# Working Notes: A Minibinder for an Archaeal TrmB Family Regulator

The target is a TrmB family transcriptional regulator from archaea, a family of DNA-binding proteins that control gene expression. The sequence used here may be one domain of the full protein.

Target sequence: MEINFKKLEKVLAEVLESEAASKIYLTVYRKRGLKSKDIARLTKLHPSTVRNCLYELCRQRVLHRKKNEEAKVGKNPYVYFATPPDTLIKRYIKRLESELDQLARLAGAKIEIRFKEERGC

The binder is a minibinder of 81 residues.

Starting design: DEELKEKAEEMVEELEEGLKKVRDNGEGETLTFDIPEFGLNIKIEAGVDNEDADEDKAEEFAEMLDVLEDLVETMIAYAAQ

Structure prediction before any mutation:
């Protein structure tokens, strides 16, 4: 199955409100888990930028981290994993719904967006 | 799933065409986009009964519909994997 990563990057820049965060997320997503230094190397972003973005992305549950138990004593490097893109986008659309409703009313339009809850997912 | 992917591509085309009609100032135009496979329903009514409609807000709404289109299309593409 072909994946259009260019379109995904554009959408994620909107969802995450940061081009750096979108680039980091996409890199982690494509590689199916990465350490911080590998992220900095692959994205070519400054390590401090990467560190700050990773902290924020984990706080927002856009990324997840797990401690690498085989790491050296005294330093247990984290491996970062990506929340699925469709989950992030759905989350963002739900957030956007009230803003869209307000904007539509001012624009003389009406919009309703509904997500059906799935059982047994 | 090849069948679900093909259906997703058809639904994306229908969404694109429907949103284009609404954005291109279809006064009285409506879009009902229903994708039960992804649990999503979108209904839009353009030019609904509001004499005080703000023209700047109408442009902003059209821009947000472009964003919504990209979001939905991308969500469907990755959910179909």
């Amino acid at each position: 199955m072909e994946i259009n990563f260019k379109k995904l990057e554009k959408v994620l820049a909107e969802v995450l409100e940061s081009e750096a965060a979108s680039k980091i997320y996409l890199t982690v997503y494509r590689k199916r888990g990465l350490k911080s230094k590998d992220i900095a190397r692959l994205t070519k972003l400054h390590p401090s930028t990467v560190r700050n973005c990773l902290y924020e992305l984990c706080r927002q549950r856009v990324l997840h981290r797990k401690k690498n138990e085989e790491a050296k004593v005294g330093k247990n490097p984290y491996v970062y994993f990506a929340t699925p893109p469709d989950t992030l986008i759905k989350r963002y659309i739900k957030r956007l719904e009230s803003e869209l409703d307000q904007l539509a009313r001012l624009a003389g339009a009406k919009i309703e967006i509904r997500f059906k809850e799935e059982r047994g997912c | 799933d090849e069948e679900l992917k093909e259906k997703a591509e058809e639904m994306v085309e229908e969404l694109e065409e429907g949103l284009k009609k609404v954005r291109d100032n279809g006064e009285g135009e409506t879009l009902t986009f229903d994708i039960p496979e992804f649990g999503l329903n979108i209904k839009i009514e353009a030019g609904v009964d509001n004499e005080d409609a703000d023209e700047d807000k109408a442009e902003e709404f059209a821009e947000m519909l472009d964003v919504l289109e990209d979001l939905v299309e991308t969500m469907i593409a990755y959910a179909a994997q």

Structures and outcomes alike are computed, not measured: each effect comes from comparing how a structure prediction model rates the interface before and after a change. Whether any of these designs binds in reality is unknown.

## The site on the target

The site combines target helices, a strand and the N-terminal loop. The strand, Ala109 to Phe115, offers its backbone edge along with alternating side chains. The helices supply a largely greasy surface, including Ile89, Ile93, Leu96, Leu100, Leu103 and Ala107, with charged residues such as Lys7, Glu14 and Asp86 around it. Met1 and Ile3 lie in the loop.

In the starting design, binder strand 2 (Gly39 to Glu45) pairs with the target strand through backbone hydrogen bonds, while binder helix 2 (from about Lys57 to Ala79) covers the target helices. Binder helix 1 touches the target only lightly. The starting design is the first current lead.

## Strand 2 and the length of helix 2

With asparagine 25 to proline and lysine 43 to arginine introduced, the predicted affinity of the binder for the target holds about steady. Binder residue 25 sits in a loop with no steady target contact, before or after. Residue 43, in strand 2, keeps its backbone hydrogen bonds with target Glu112. Arginine also keeps lysine's positive charge beside that glutamate, which probably explains why little changes. The current lead stays as it is.

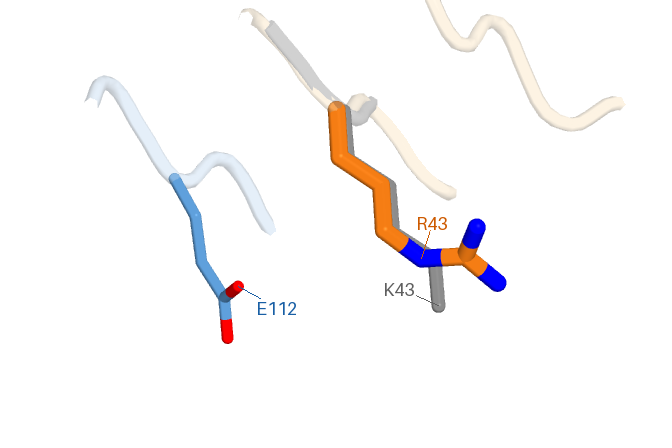
Close-up of lysine 43 to arginine, with the old side chain in gray, the new one in orange and target Glu112 in blue. Throughout, dashed lines are the polar contacts of just the one model drawn; the text follows the consensus of the predictions, so the two can differ.

If lysine 57 to asparagine, methionine 75 to isoleucine and glutamine 81 to threonine are applied to the binder, binding is predicted to go down sharply. Lys57, on helix 2, covers target Leu103, Leu106 and Ala107; Asn57 keeps only Leu106. Met75 reaches target Asp86, Ile89, Lys90 and Phe115, whereas Ile75 keeps only Ile89. At the C-terminal end, Thr81 holds Ile3 but loses Met1. All three new side chains are smaller, so the likely reason is lost coverage, though the swaps cannot be separated. The lead is unchanged.

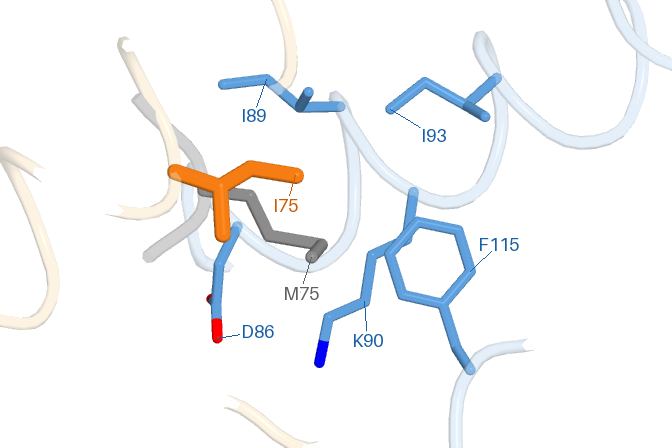
Close-up of methionine 75 to isoleucine, with target Asp86, Ile89, Lys90, Ile93 and Phe115.

Per the model, alanine 58 to valine with tyrosine 78 to leucine probably does not alter affinity for the target much. Both residues sit on helix 2. Val58 makes a fuller contact with target Ala107 than the small alanine does. Leu78 keeps target Ile3, Leu8 and Pro85, gives up Tyr29 and picks up Asp86. Leucine is smaller than tyrosine but still hydrophobic, which plausibly lets it stay at home on this surface. The candidate is not carried forward.

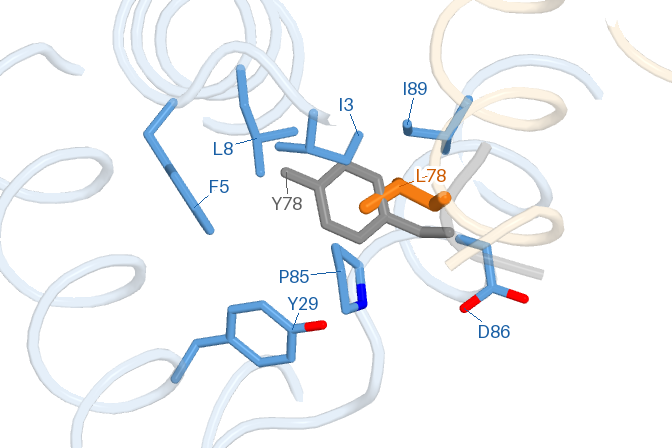
Close-up of tyrosine 78 to leucine, with target Ile3, Phe5, Leu8, Tyr29, Pro85, Asp86 and Ile89.

## The middle of strand 2 and the end of helix 2

With proline 36 to glutamate, isoleucine 44 to glutamate and glutamate 60 to lysine, the binder is expected to bind far less tightly. In the lead, Pro36 has no steady target contact, Ile44 in strand 2 lies against target Ile111, and Glu60 on helix 2 lies against target Leu103. For the variant, the model no longer places the binder reliably, so its new contacts cannot be read. A negative charge facing the hydrophobic Ile111 is a likely problem, but the other two swaps may share the blame. The lead stands.

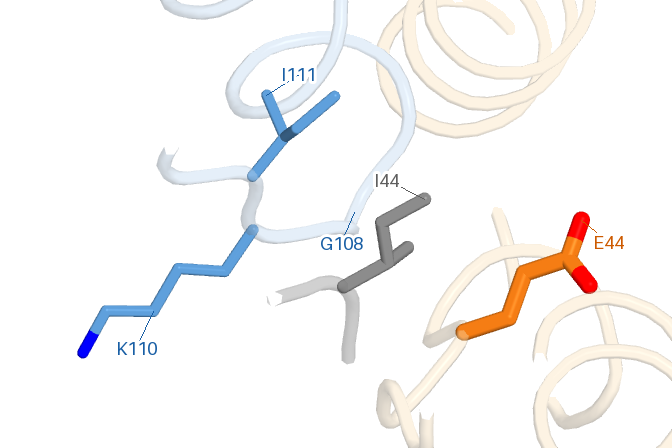
Close-up of isoleucine 44 to glutamate, the variant laid onto the earlier design's pose, with target Gly108, Lys110 and Ile111.

Predicted interface for asparagine 25 to proline with tyrosine 78 to leucine, set against that of the current lead: likely better. Pro25 still has no steady target contact. Leu78 rests on target Leu8, Tyr29 and Pro85, losing Ile3. Elsewhere, the side chain of binder Glu9 now hydrogen-bonds to the backbone of target Met1, and the backbone of binder Phe38 bonds to Lys90. Against that, Val48, Lys57 and Phe61 each lose a contact. An aliphatic side chain may suit this patch, but each swap appears above in a pair that changes little, so the contacts do not settle where the gain comes from. This candidate becomes the current lead, carrying Pro25 and Leu78.

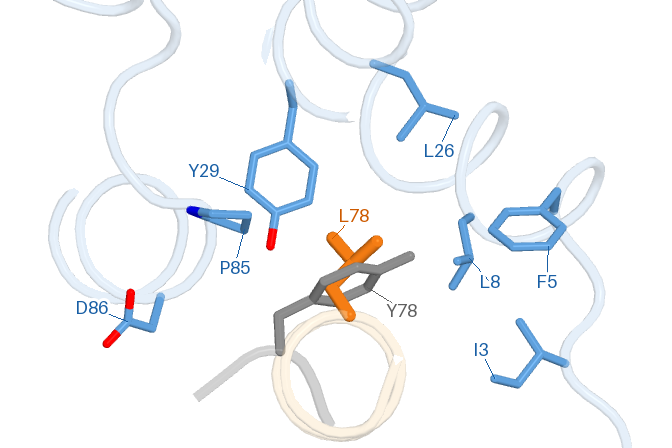
Close-up of tyrosine 78 to leucine, with target Ile3, Phe5, Leu8, Leu26, Tyr29, Pro85 and Asp86.

The variant of the binder with glycine 39 to leucine, leucine 40 to valine and alanine 46 to isoleucine loses a large amount of affinity, by prediction. All three swaps are in strand 2. Leu39 keeps the backbone hydrogen bonds with target Lys116 and adds side-chain contact with it; Val40 stays against Phe115; Ile46, like the alanine before it, only grazes Gly108 and Ala109. Away from the swaps, the backbone bonds from Phe38 to Lys90 and between Asp49 and Gly108 disappear. Added bulk at 39 and 46 may be poorly tolerated, but the contacts do not explain so large a drop. The lead is kept.

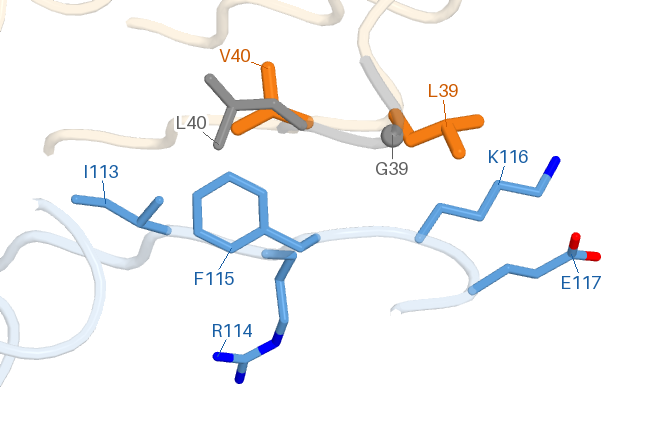
Close-up of glycine 39 to leucine and leucine 40 to valine, with target Ile113, Arg114, Phe115, Lys116 and Glu117.

## The strand edge, the loops and the core of helix 2

With glycine 39 to glutamate, glutamate 60 to glycine and methionine 75 to phenylalanine introduced, the predicted affinity of the binder for the target falls. Glu39 touches target Lys116 but loses the backbone hydrogen bonds that Gly39 makes with it, and it brings a negative charge close to target Glu117. Gly60 has no side chain to cover Leu103. Phe75 trades Ile89 for Phe115 while keeping Asp86. Repulsion between the two glutamates is one plausible cost among several. The lead does not change.

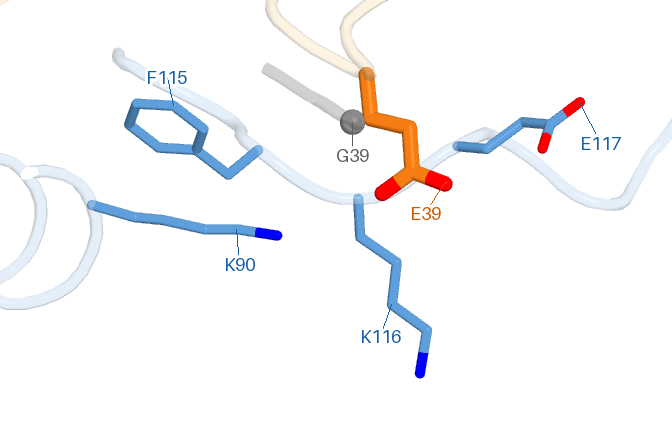
Close-up of glycine 39 to glutamate, with target Lys90, Phe115, Lys116 and Glu117.

If phenylalanine 38 to leucine, asparagine 41 to threonine and aspartate 49 to asparagine are applied to the binder, binding is predicted to stay about flat. Phe38, in the loop before strand 2, covers target Asp86 and bonds to Lys90 through its backbone; Leu38 loses both and just grazes Phe115. Thr41 and Asn49 keep their backbone hydrogen bonds with Arg114 and Gly108. Those bonds do not depend on side-chain identity, which likely helps these two swaps pass quietly. The lead remains in place.

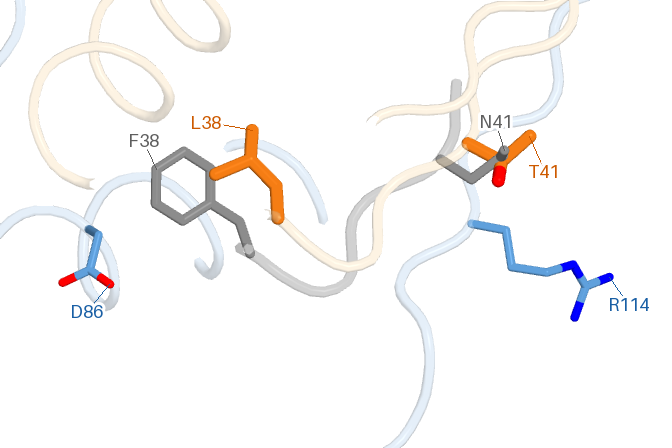
Close-up of asparagine 41 to threonine and phenylalanine 38 to leucine, with target Asp86 and Arg114.

Per the model, lysine 57 to leucine with leucine 68 to alanine probably lowers affinity for the target by a wide margin. In the lead, Lys57 lies against target Leu106 and Leu68 against Ile93, both from helix 2. The variant has no dependable predicted placement, so nothing can be said of its new contacts. Alanine is much smaller than leucine and would cover less of Ile93, a likely part of the loss, though the swap at 57 is not cleared. The candidate is dropped.

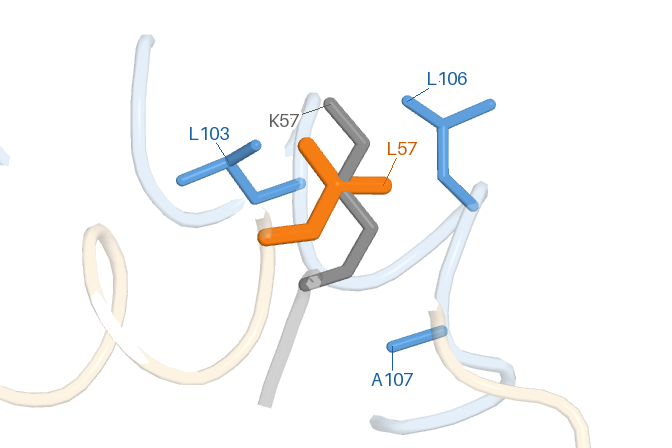
Close-up of lysine 57 to leucine, with target Leu103, Leu106 and Ala107.

With asparagine 41 to threonine and lysine 43 to arginine, the binder is expected to bind about as tightly. Both residues keep their backbone hydrogen bonds, Thr41 with target Arg114 and Arg43 with target Glu112. Small contacts shift elsewhere: Phe61 gains Ile111 and Leu78 gains Ile3, while Phe38 and Asp49 lose their backbone bonds. The conserved charge at 43 again fits a quiet result. The lead stays put.

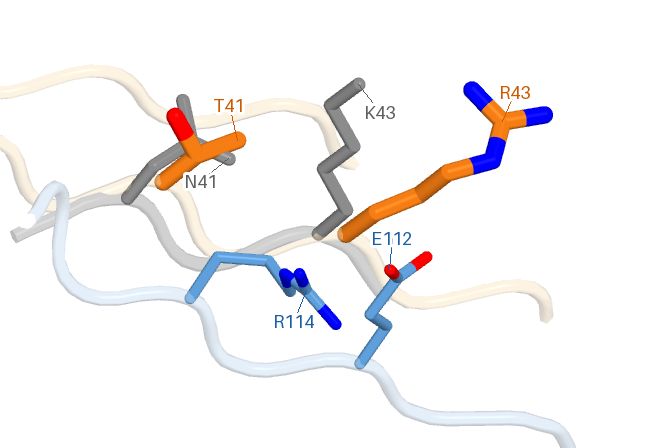
Close-up of asparagine 41 to threonine and lysine 43 to arginine, with target Glu112 and Arg114.

## Helix 1, strand 2 and the approach to the strand

Predicted interface for glutamate 9 to tryptophan, lysine 43 to arginine and isoleucine 44 to phenylalanine, set against that of the current lead: likely worse. Glu9, on helix 1, hydrogen-bonds through its side chain to the backbone of target Met1; Trp9 has no steady target contact. Arg43 keeps its bonds with Glu112. Phe44 moves from target Ile111 to Ala109, while binder Ile42 takes up Ile111. Trp9 cannot offer glutamate's charged, polar group, and Phe44 is bulkier than isoleucine; either could contribute. The lead holds.

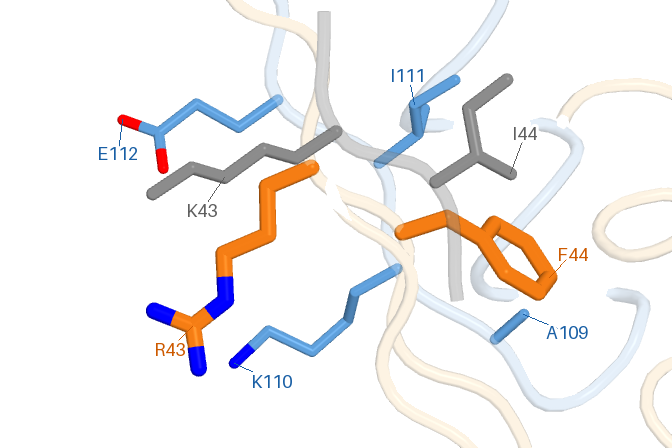
Close-up of lysine 43 to arginine and isoleucine 44 to phenylalanine, with target Ala109, Lys110, Ile111 and Glu112.

The variant of the binder with aspartate 54 to phenylalanine, leucine 65 to tyrosine and threonine 74 to aspartate loses a large amount of affinity, by prediction. In the lead, Asp54 shares backbone hydrogen bonds with target Leu106, Leu65 only brushes Ile111, and Thr74 on helix 2 sits against Leu8, Val11 and Ile89. The model gives the variant no trustworthy pose. Putting a negative charge among those three hydrophobic residues is a probable cost, but the swaps are not tested apart. The lead is retained.

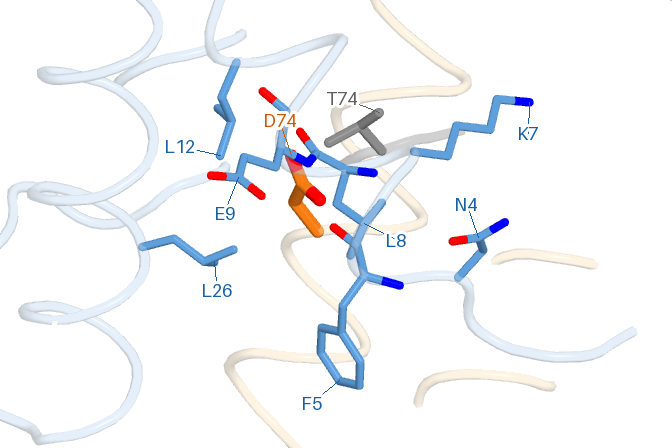
Close-up of threonine 74 to aspartate, the variant laid onto the earlier design's pose, with target Asn4, Phe5, Lys7, Leu8, Glu9, Leu12 and Leu26.

With aspartate 1 to serine, phenylalanine 38 to leucine and lysine 43 to arginine introduced, the predicted affinity of the binder for the target rises. Residue 1 has no steady target contact either way. Leu38 gives up target Asp86 and the backbone bond to Lys90, leaving a faint touch on Phe115. Arg43 keeps its bonds with Glu112. Elsewhere, Phe61 gains Ile111, Ala77 gains Met1 and Leu78 gains Ile3, while Glu9 loses its hydrogen bond to Met1. The contacts do not show which swap matters. This candidate becomes the current lead, adding Ser1, Leu38 and Arg43 to Pro25 and Leu78.

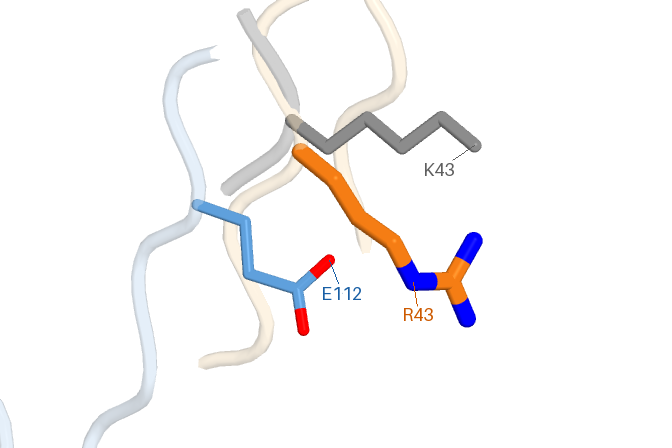
Close-up of lysine 43 to arginine, with target Glu112.

If asparagine 41 to threonine and alanine 58 to valine are applied to the binder, binding is predicted to go down. Thr41 keeps its backbone bonds with target Arg114, and Val58 stays against Ala107 as alanine does. No listed contact changes, so the contacts leave the drop unexplained. The lead is not replaced.

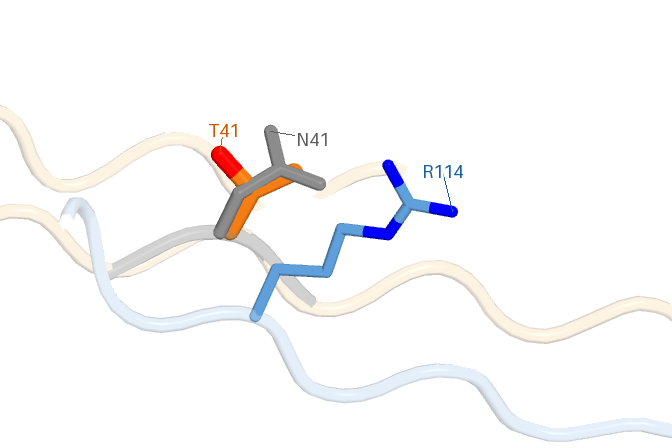
Close-up of asparagine 41 to threonine, with target Arg114.

## Charges along strand 2 and the greasy face of helix 2

Per the model, lysine 5 to phenylalanine with glutamate 45 to glutamine probably lowers affinity for the target. Phe5, on helix 1, gains a real contact with target Met1, which Lys5 merely grazes. Gln45 keeps the backbone bonds with target Lys110 but gives up the negative charge beside that lysine. Weaker charge attraction is a plausible reason, though Phe5 is not ruled out. The lead is unaltered.

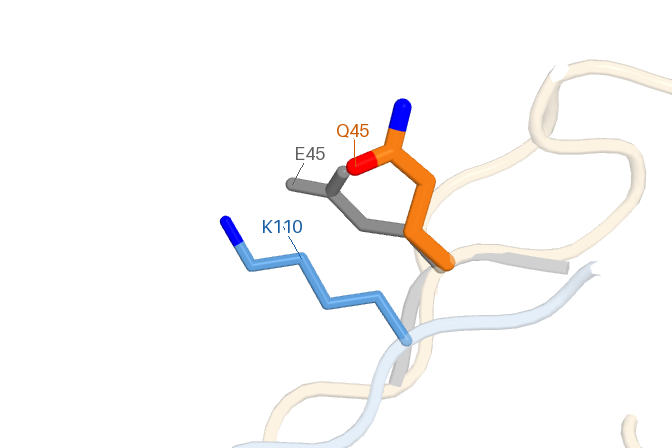
Close-up of glutamate 45 to glutamine, with target Lys110.

With methionine 11 to alanine, asparagine 41 to threonine and alanine 58 to valine, the binder is expected to bind less tightly. Residue 11, on helix 1, has no steady target contact before or after. Thr41 and Val58 hold their earlier contacts with target Arg114 and Ala107, and Val12 loses Met1. The pair at 41 and 58 is also predicted to weaken binding without the swap at 11, so it may account for this result too, but the contacts do not show how. The lead stays.

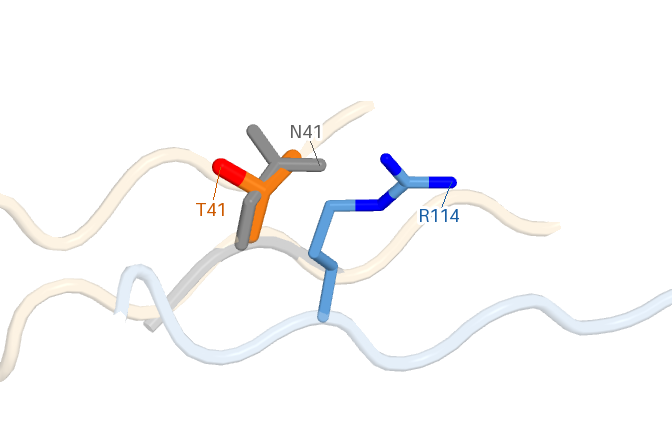
Close-up of asparagine 41 to threonine, with target Arg114.

Predicted interface for arginine 43 to tyrosine with methionine 75 to glutamine, set against that of the current lead: likely worse. Tyr43 keeps the backbone bonds with target Glu112 and lies against its side chain, but the positive charge is gone. Gln75 hydrogen-bonds through its side chain to the backbone of Asp86 and still touches Ile89. The extra contacts do not pay off in the prediction; the lost charge at 43 and a polar group near Ile89 are possible reasons. The lead is kept as it was.

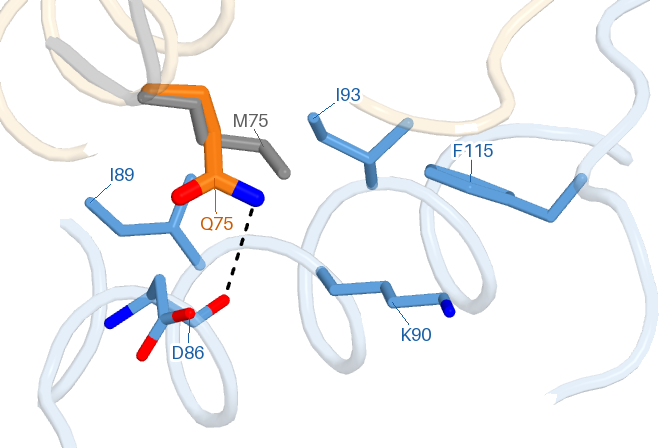
Close-up of methionine 75 to glutamine, with target Asp86, Ile89, Lys90, Ile93 and Phe115.

The variant of the binder with phenylalanine 61 to alanine and leucine 78 to arginine loses a large amount of affinity, by prediction. Phe61, on helix 2, covers target Leu100, Leu103, Ala104, Ala107, Ala109 and Ile111; Ala61 only skims the first three. Arg78 gains a hydrogen bond to Tyr29 and a salt bridge with Asp86, but loses Ile3. The new polar contacts probably do not make up for a large aromatic side chain lost from a hydrophobic surface, though the pair is not split. The lead is unchanged.

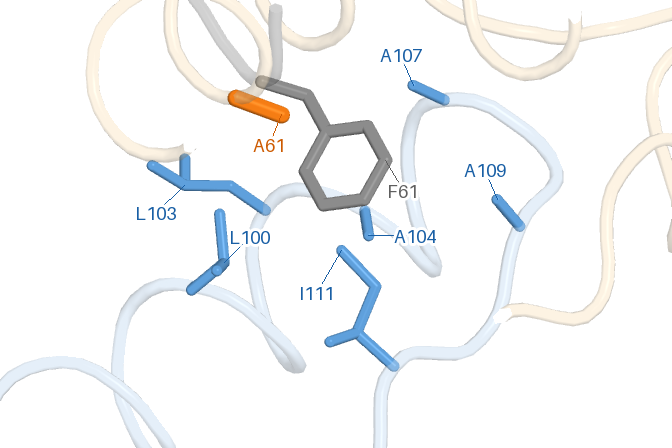
Close-up of phenylalanine 61 to alanine, with target Leu100, Leu103, Ala104, Ala107, Ala109 and Ile111.

## The complete interface

The overall best is the current lead, which differs from the starting design by Ser1, Pro25, Leu38, Arg43 and Leu78. It is predicted to bind better than the start, and the model is confident in its interface.

Final design: SEELKEKAEEMVEELEEGLKKVRDPGEGETLTFDIPELGLNIRIEAGVDNEDADEDKAEEFAEMLDVLEDLVETMIALAAQ

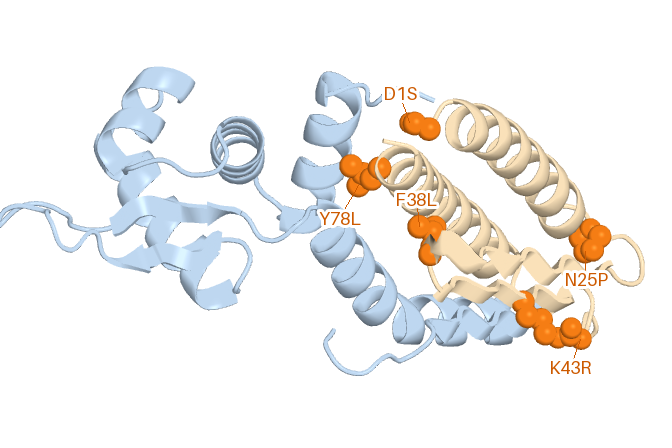
The whole final complex, with the target in pale blue, the binder in pale orange and the side chains that differ from the start as orange spheres.

## What this target wants from a binder

The predictions favor a binder that does two jobs at once: pairing with the target strand and covering the greasy helices beside it.

Along strand 2, residues 39, 41, 43 and 45 hold the target strand through backbone hydrogen bonds, but side chains still matter. Position 43 favors a positive charge facing target Glu112: arginine is tolerated and belongs to the best design, while tyrosine appears only in a weaker pair. Glutamate at 45 looks worth keeping beside Lys110. Glycine at 39 is the safer choice, since leucine and glutamate both arrive in losing sets. Position 44 favors isoleucine against Ile111, as both glutamate and phenylalanine come with losses. Threonine at 41 is harmless in some sets but not beside valine 58.

On helix 2, the predictions favor large hydrophobic side chains at 61 and 68, and methionine at 75, where isoleucine, phenylalanine and glutamine all accompany losses. Position 78 favors leucine over arginine, and leucine is at least as good as tyrosine in the sets tried. Lysine at 57 and threonine at 74 are best left alone.

What to avoid, on this evidence, is charge set against the hydrophobic patches, shrinking the side chains that cover them, and trusting a new polar contact to repay lost greasy surface. Most swaps were tested in company, so these remain leanings rather than rules. The gains that came with changes at 1 and 25, which have no steady target contact, are a reminder that contacts alone do not explain every prediction.